# Substitutions in a nanobody against a DUF2794 protein

The target is a DUF2794 domain-containing protein from Alphaproteobacteria.

Target sequence: MAAGGFTSGSVVPFPGGHNGPGQGQGQGQGQPAQVGFDRLELQRILDLYGRMVAAGLWRDYAMDFAREAASFSAFRRAAERPQARIEKRPSLRGKQGMWTLFGEVGQVLKRGHDLSNVLSPLERKLLKVVED

Starting nanobody, numbered sequentially along the chain: QVQLQESGGGLVQAGGSLRLSCVASGRTDSLLLTVWFRQAPGKERKFVAAIVGRRTYYAESVKGRFTISRDNAKNTVHLQMNSLKPEDTAVYYCHSISFEGGNSYWGKGTQVTVSS

Backbone model:
């Protein structure tokens, strides 16, 4: 599958991407689990992704699964900086919460325990575009 | 581990209808998102429609004319395209993302040509 190659730290070109298994290796063989998104978390993230793509705000994505964190990054184009990054870091569960939303320049936009709440800056961005 | 195959394209007169199918085979129980994109010659691929769980989303240019749906028994996602216009002419691709590993899958595309 020539188009199915994976790269480390991946930005996946539009249209849509391949998960970057170079970062996400180590799944499911009695090893300590990599941090990943559970089904409901990923469904919530992909629901937002679908709406963002429909609004023309995002065109590509990448996922990274590592020992300490999982992330979903969204891009306008694969060769550009991410527009947003959603990070799940379980070690922070007892602190400010395991979810962090990073913005375009890597700044923290929101952090917390509840994924839907942490995504609210993106929901507000989407509302502004739909109103126009 | 998942293969997607589009079908249902062809030549149709403006105002007509086509029904595209995207059949998934392999380990399909983990697919969470299916998206239709289209690409006209010399243009970038554009979003058409998506289905995530039971929710559906459409590009503004196709709302009211196209309907995306899923048949779980056949592991198939359909795109019903009504009131077709010449600007709908493109190769249509289906794309899915699985829950396990977030893997991305693409079909090879099906040509839709709408004559005026």
């Amino acid at each position: 599958m020539a188009a199915g190659g994976f790269t480390s730290g991946s930005v996946v070109p539009f249209p849509g991407g391949h998960n970057g298994p170079g970062q996400g290796q180590g799944q499911g063989q009695g090893q300590p689990a990599q941090v990943g998104f559970d089904r409901l978390e990923l469904q919530r993230i992909l629901d937002l992704y679908g709406r963002m793509v429909a609004a023309g705000l995002w065109r590509d994505y990448a996922m990274d699964f590592a020992r300490e964190a999982a992330s979903f990054s969204a891009f306008r184009r694969a060769a550009e900086r991410p527009q947003a990054r959603i990070e799940k870091r379980p070690s922070l569960r007892g602190k400010q919460g395991m979810w962090t939303l990073f913005g375009e320049v890597g700044q923290v936009l929101k952090r917390g325990h509840d994924l839907s709440n942490v995504l609210s800056p993106l929901e507000r961005k989407l509302l502004k575009v739909v109103e126009d | 581990q998942v293969q997607l195959q589009e079908s249902g394209g062809g030549l149709v007169q403006a105002g007509g209808s086509l029904r595209l199918s995207c059949v998934a085979s392999g380990r399909t129980d983990s697919l969470l998102l299916t998206v239709w994109f289209r690409q006209a010659p010399g243009k970038e691929r554009k979003f058409v429609a998506a289905i995530v769980g039971r929710r559906t989303y459409y590009a503004e240019s196709v709302k009211g004319r196209f309907t995306i749906s899923r048949d779980n028994a056949k592991n198939t996602v359909h795109l019903q395209m009504n009131s077709l216009k010449p600007e709908d002419t493109a190769v249509y691709y289906c794309h899915s993302i699985s829950f396990e590993g977030g893997n991305s899958y693409w079909g090879k595309g099906t040509q839709v040509t709408v004559s005026s």

All structures and outcomes here are computed predictions; none is measured.

## Candidate 1: Gly53Gln

Gly53Gln, in the binder's CDR2, ranks about level with the starting design. Glycine only grazes target Gln43, whereas glutamine rests against it and forms a hydrogen bond. An added hydrogen bond need not help, perhaps because both partners must give up water to make it. The starting design remains the template, the best design so far, on which the next candidate is built.

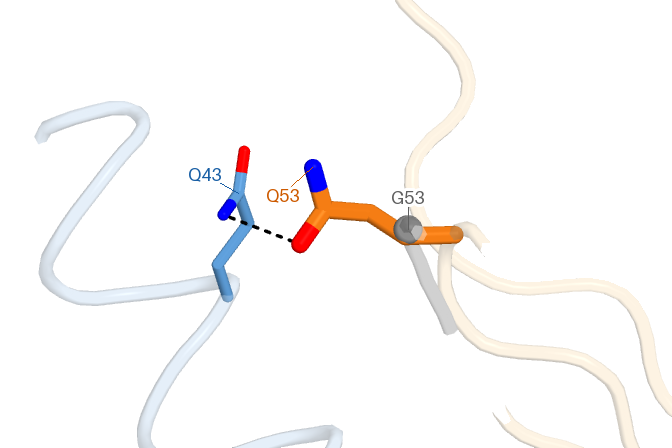
Gly53Gln beside target Gln43, with the old side chain in gray, the new one in orange and the target in blue. These views use one predicted model apiece and draw its polar contacts as dashes; only those that persist from model to model count as bonds in the text.

## Candidate 2: Arg55Asn and Asn103Ser

Together, Arg55Asn in CDR2 and Asn103Ser in CDR3 rank worse than the template. Arg55 lies against target Asp47 in a salt bridge, while Asn103 has no stable partner. The variant cannot be placed reliably on the target. Losing the charge pair is a plausible cause, but the substitutions are not separated, and neither is kept.

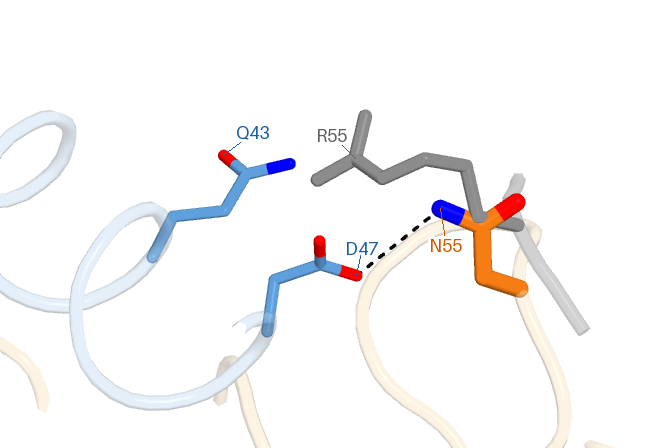
Arg55Asn with target Gln43 and Asp47.

## Candidate 3: Gly101Asp

Gly101Asp in CDR3 is a predicted loss. The glycine lightly touches target Phe65, and with aspartate no dependable binding arrangement emerges. A charge may be unwelcome near that aromatic ring, or the loop may need glycine's flexibility.

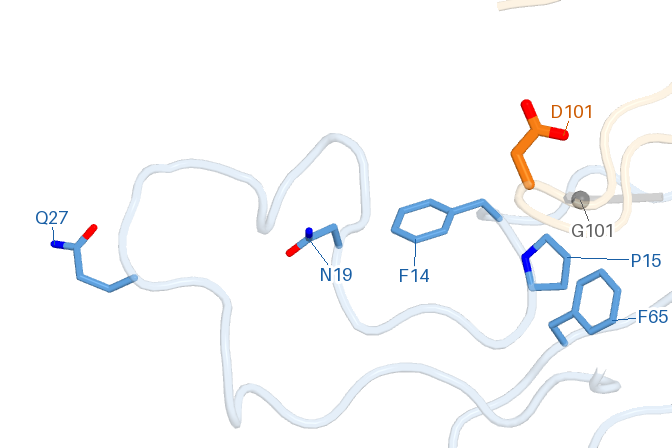
Gly101Asp with target Phe14, Pro15, Asn19, Gln27 and Phe65.

## Candidate 4: Val52Phe and Ser104Lys

Combining Val52Phe in CDR2 with Ser104Lys in CDR3 is inferior by the score. Val52 sits just within reach of Gln43, Leu46 and Asp47 on a target helix, and Ser104 makes no lasting contact. Phenylalanine could crowd the helix, but the variant's placement is uncertain and either change could be responsible.

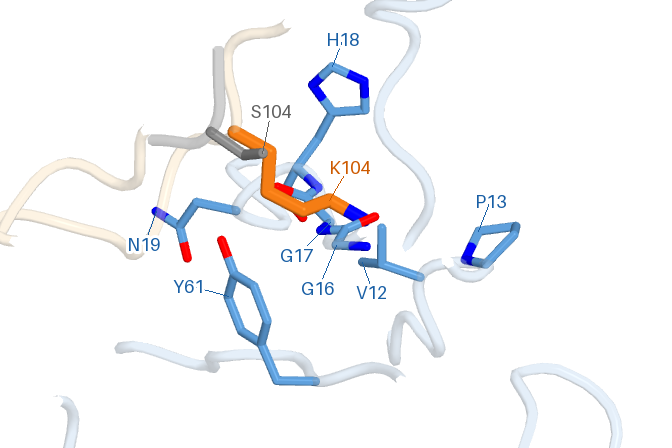
Ser104Lys, overlaid on the template's pose, with target residues including Pro13, His18 and Tyr61.

## Candidate 5: Ile97Thr

With Ile97Thr in CDR3, the design ranks worse. Isoleucine nestles against Tyr61 and Met63 on a target strand, while the threonine variant has no clear docking position. A shorter, more polar side chain probably covers this hydrophobic patch less well, and Ile97 stays.

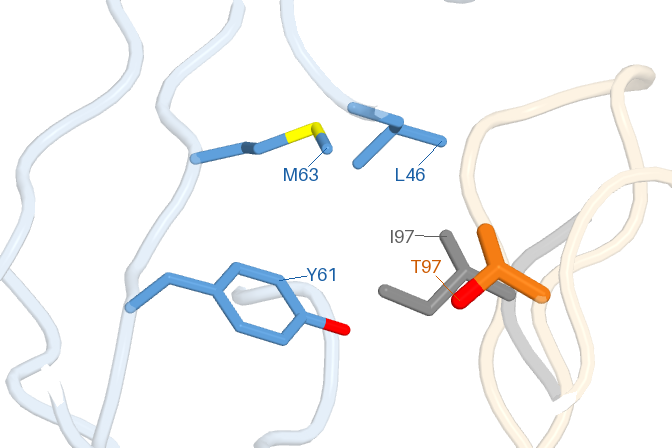
Ile97Thr, overlaid on the template's pose, with target Leu46, Tyr61 and Met63.

## Candidate 6: Asn103Gln and Ser104Pro

The CDR3 pair Asn103Gln and Ser104Pro brings a predicted gain. Neither position holds a steady target contact before or after. The binder repositions, losing the packing of its Leu32 against target Arg39 and of its Arg55 against target Asp47, so the contacts do not explain the gain. Proline restricts the backbone and may favor a useful loop shape, though its share is not isolated here. Both substitutions enter the template.

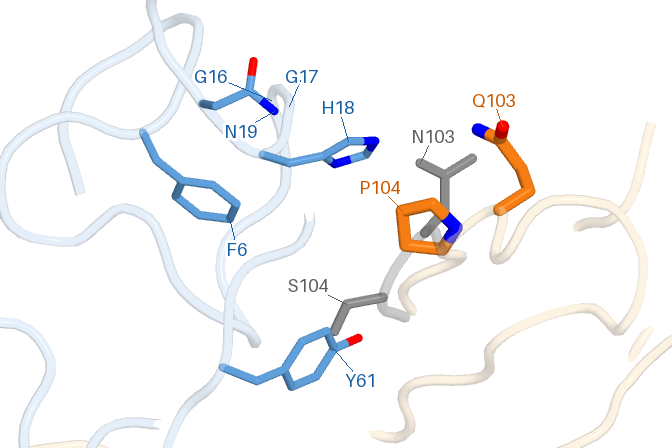
Asn103Gln and Ser104Pro with target residues including Phe6, His18 and Tyr61.

## Candidate 7: Pro104Ala

Pro104Ala ranks far worse than the new template. Although the proline has no consistent partner on the target, replacing it leaves the binder without a reliable placement. This single change supports a role in shaping CDR3, which the less constrained alanine and serine would not fill. Pro104 is retained.

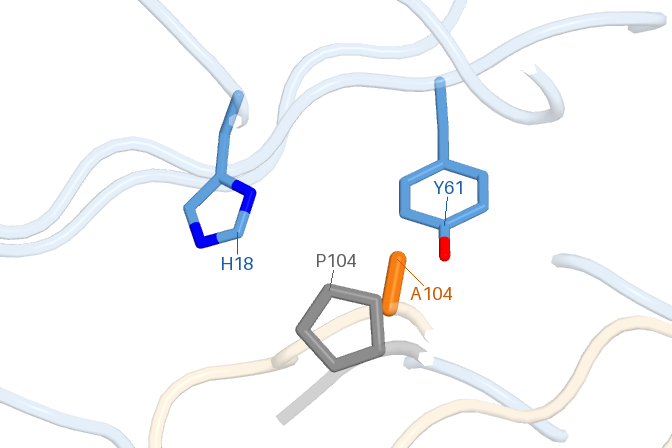
Pro104Ala, overlaid on the template's pose, with target His18 and Tyr61.

## Candidate 8: Gly101Leu

By the score, Gly101Leu is inferior. In this template, glycine brushes target Phe37, Leu42 and Phe65. Leucine might seem suited to these hydrophobic neighbors, yet it holds no stable contact. The binder moves, and its Phe99 picks up target Asp38. Since aspartate also fares worse at 101, charge alone is unlikely to be the problem.

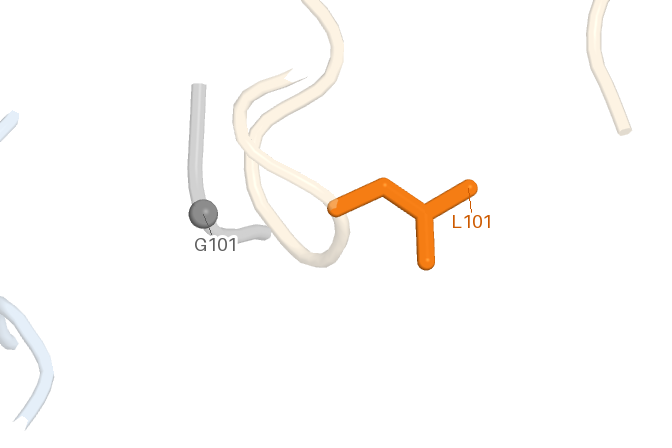
Gly101Leu, with the old binder overlaid on the new pose and no target residue near enough to draw.

## Candidate 9: His95Lys and Gly101Tyr

His95Lys with Gly101Tyr, both in CDR3, gives a predicted loss. Histidine's hydrogen bond to target Tyr61 disappears as the binder shifts, and lysine only skims target Ala3 and Tyr61. Tyrosine at 101 gives up glycine's light contacts without finding steady ones. Either change could account for the result, and neither is carried forward.

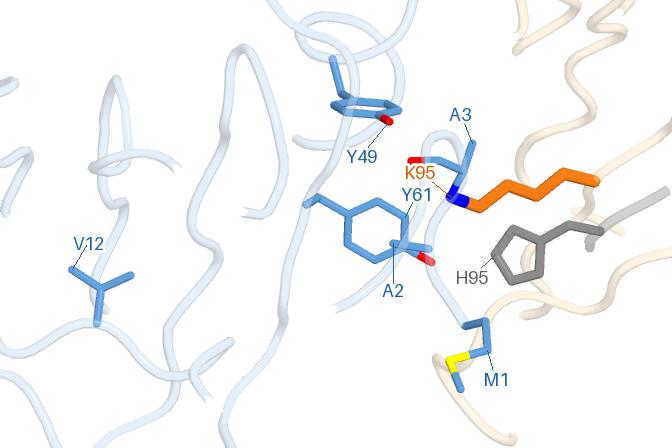
His95Lys with target residues including Ala3, Tyr49 and Tyr61.

## Candidate 10: Phe99Asp

Phe99Asp in CDR3 ranks better. Phenylalanine lies against target Arg39; aspartate, in an adjusted pose, keeps that packing and adds a salt bridge. An aromatic ring can sit comfortably beside arginine, but an opposite charge appears to suit this site more. Asp99 joins the template.

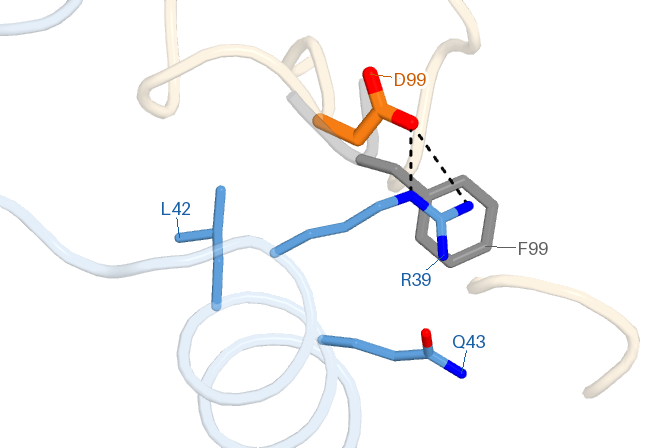
Phe99Asp with target Arg39, Leu42 and Gln43.

## Candidate 11: Asp99His

Asp99His ranks worse. The binder shifts, and histidine still leans on target Arg39 but forms no salt bridge. This suggests that aspartate's advantage comes from its negative charge, since packing alone does not match it.

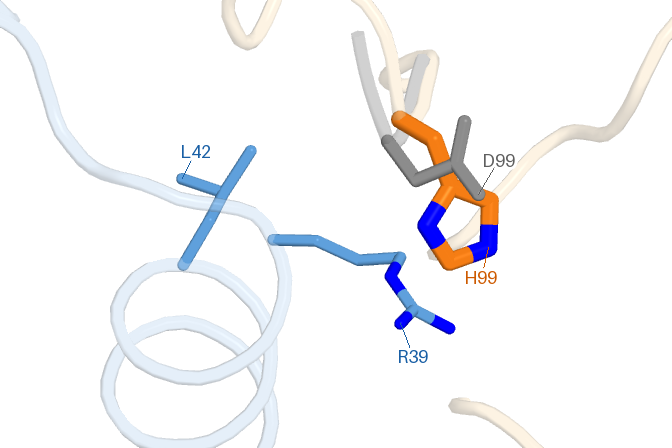
Asp99His with target Arg39 and Leu42.

## Candidate 12: Asp99Phe and Gln103Asn

Restoring two starting residues through Asp99Phe and Gln103Asn is a predicted loss. Phenylalanine touches target Asp38 and Arg39 without the salt bridge, and position 103 trades a faint contact with target Phe6 for one with Gln25. As the binder moves, its His95 loses packing against target Tyr61, and its Ile97 against target Met63. The result fits a preference for an acid at 99 but says little about 103 alone.

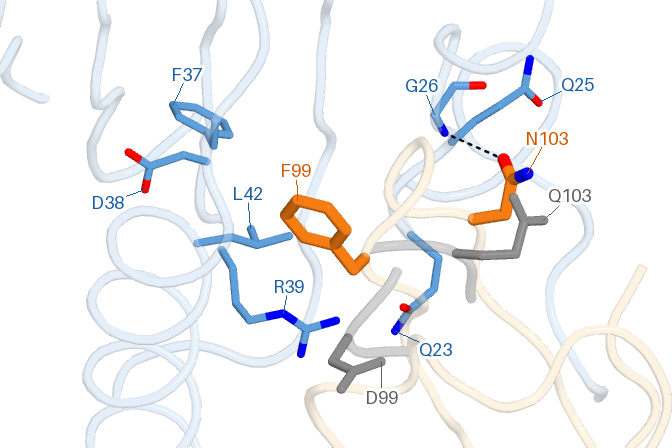
Asp99Phe and Gln103Asn with target residues including Gln25, Asp38 and Arg39.

## Candidate 13: Tyr57His

In CDR2, Tyr57His proves inferior by the score. Tyrosine hydrogen-bonds to target Asp47 and lies along Gly50, Arg51 and Ala54 of the same helix. Histidine, in an altered pose, keeps only the Arg51 contact. Reduced coverage of the helix may explain the drop.

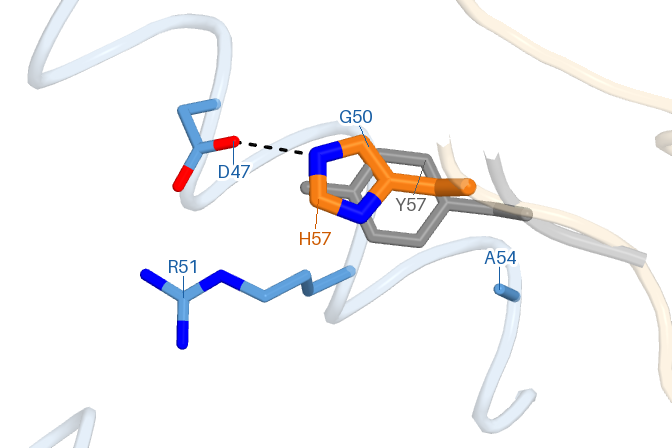
Tyr57His with target Asp47, Gly50, Arg51 and Ala54.

## Candidate 14: Gly101Tyr

On its own, Gly101Tyr ranks worse. Glycine grazes target Leu42 and Phe65, and the much larger tyrosine manages only glancing contact with those residues and target Phe37. Acidic, aliphatic and aromatic replacements all fall behind, suggesting that the loop needs glycine's small size or backbone freedom.

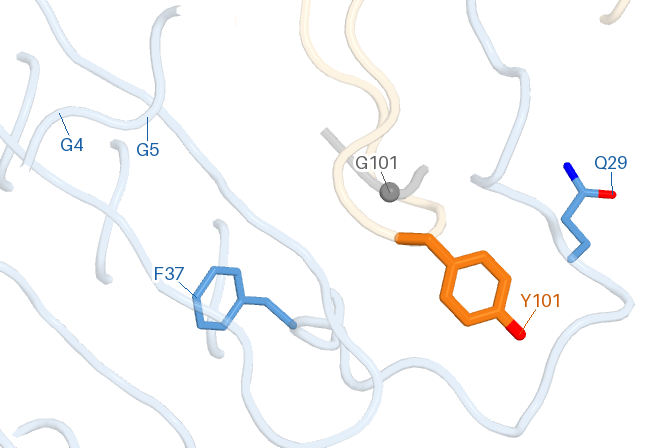
Gly101Tyr with target Gly4, Gly5, Gln29 and Phe37.

## Candidate 15: Asp99Glu

Asp99Glu leaves the ranking essentially unchanged. The pose adjusts, and the longer glutamate preserves both the packing and the salt bridge with target Arg39. Charge seems to matter more than exact length here. The template keeps Asp99.

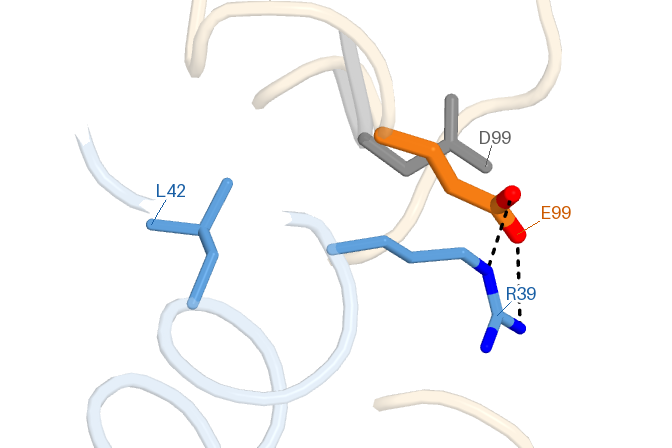
Asp99Glu with target Arg39 and Leu42.

## Candidate 16: Ser98Trp

Ser98Trp in CDR3 produces a large predicted loss. Serine just reaches target Leu42, and the tryptophan variant cannot be positioned with confidence. Its bulky ring may not fit, or may disturb the binder's neighboring Ile97 and Asp99.

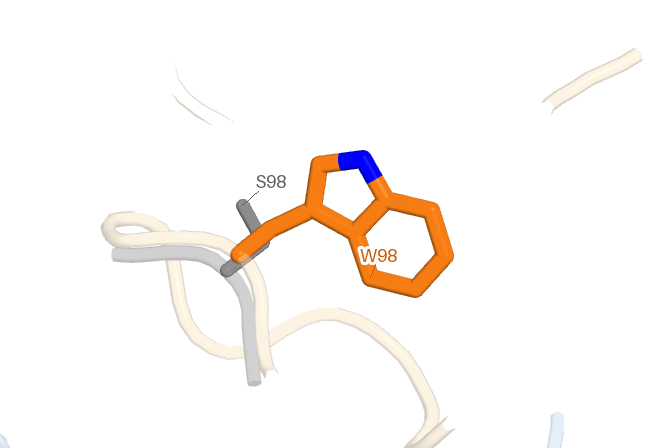
Ser98Trp, overlaid on the template's pose, with no target residue near enough to draw.

## Candidate 17: Tyr57Asn

Tyr57Asn is superior by the score. Asparagine gives up the hydrogen bond to target Asp47 and the contact with Gly50, but stays against Arg51 and Ala54. The binder resettles, bringing its Arg55 against target Asp47 and Arg51. Tyrosine's hydrogen bond thus appears dispensable. Asparagine may outrank histidine because it retains the Ala54 contact and lets Arg55 fit more closely. Asn57 enters the template.

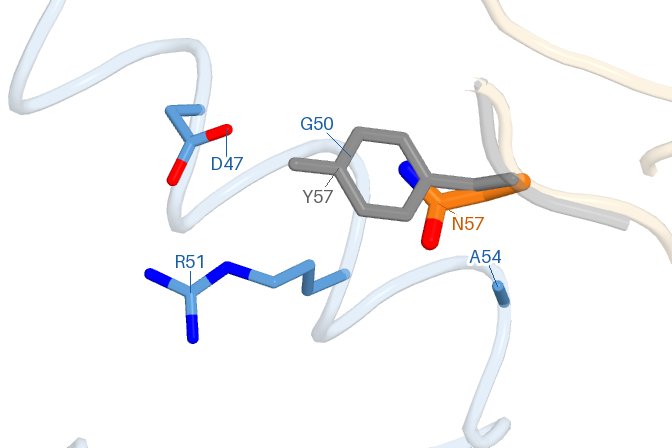
Tyr57Asn with target Asp47, Gly50, Arg51 and Ala54.

## The resulting design

The best design overall is candidate 17, which carries Tyr57Asn, Phe99Asp, Asn103Gln and Ser104Pro. It ranks far better than the start, and its interface is predicted with confidence.

Final sequence: QVQLQESGGGLVQAGGSLRLSCVASGRTDSLLLTVWFRQAPGKERKFVAAIVGRRTNYAESVKGRFTISRDNAKNTVHLQMNSLKPEDTAVYYCHSISDEGGQPYWGKGTQVTVSS

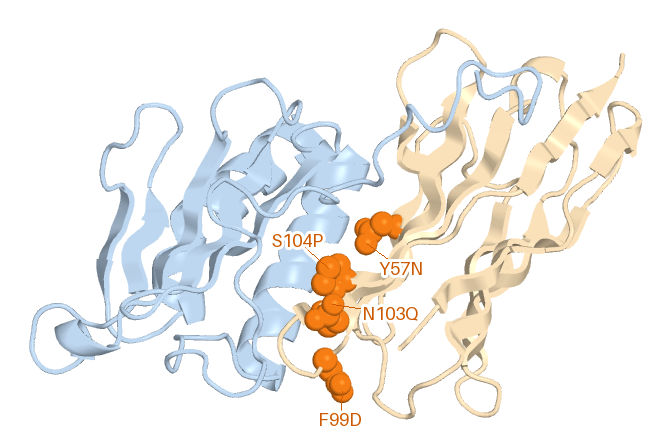
The whole final complex, with the target in pale blue, the binder in pale orange and the side chains that differ from the start as orange spheres.

## What this target wants from a binder

The predictions favor a hydrophobic center around target Leu46, covered by binder Leu32, Leu33, Val52 and Ile97. Ile97 also reaches target Tyr61 and Met63, while binder His95 hydrogen-bonds to Tyr61. The framework contributes too, though no substitution tests it: binder Phe47 meets target Val53 and Ala54, and binder Phe37, Arg45 and Trp106 cover the target loop from Pro13 to Pro15.

Around this center, the models favor complementary charges. Binder position 99 does best with aspartate or glutamate facing target Arg39. Binder Arg55 pairs with target Asp47, and binder Glu44 with target Arg59 and Arg77. Some like charges remain close, with binder Arg45 near target Arg59 and binder Arg55 near target Arg51. At binder position 57, asparagine is preferred to tyrosine or histidine.

Residues with little direct contact also matter, probably through the shape of CDR3. The predictions favor keeping Gly101 and Pro104, and avoiding tryptophan at 98, a small polar threonine at 97 and an uncharged side chain at 99.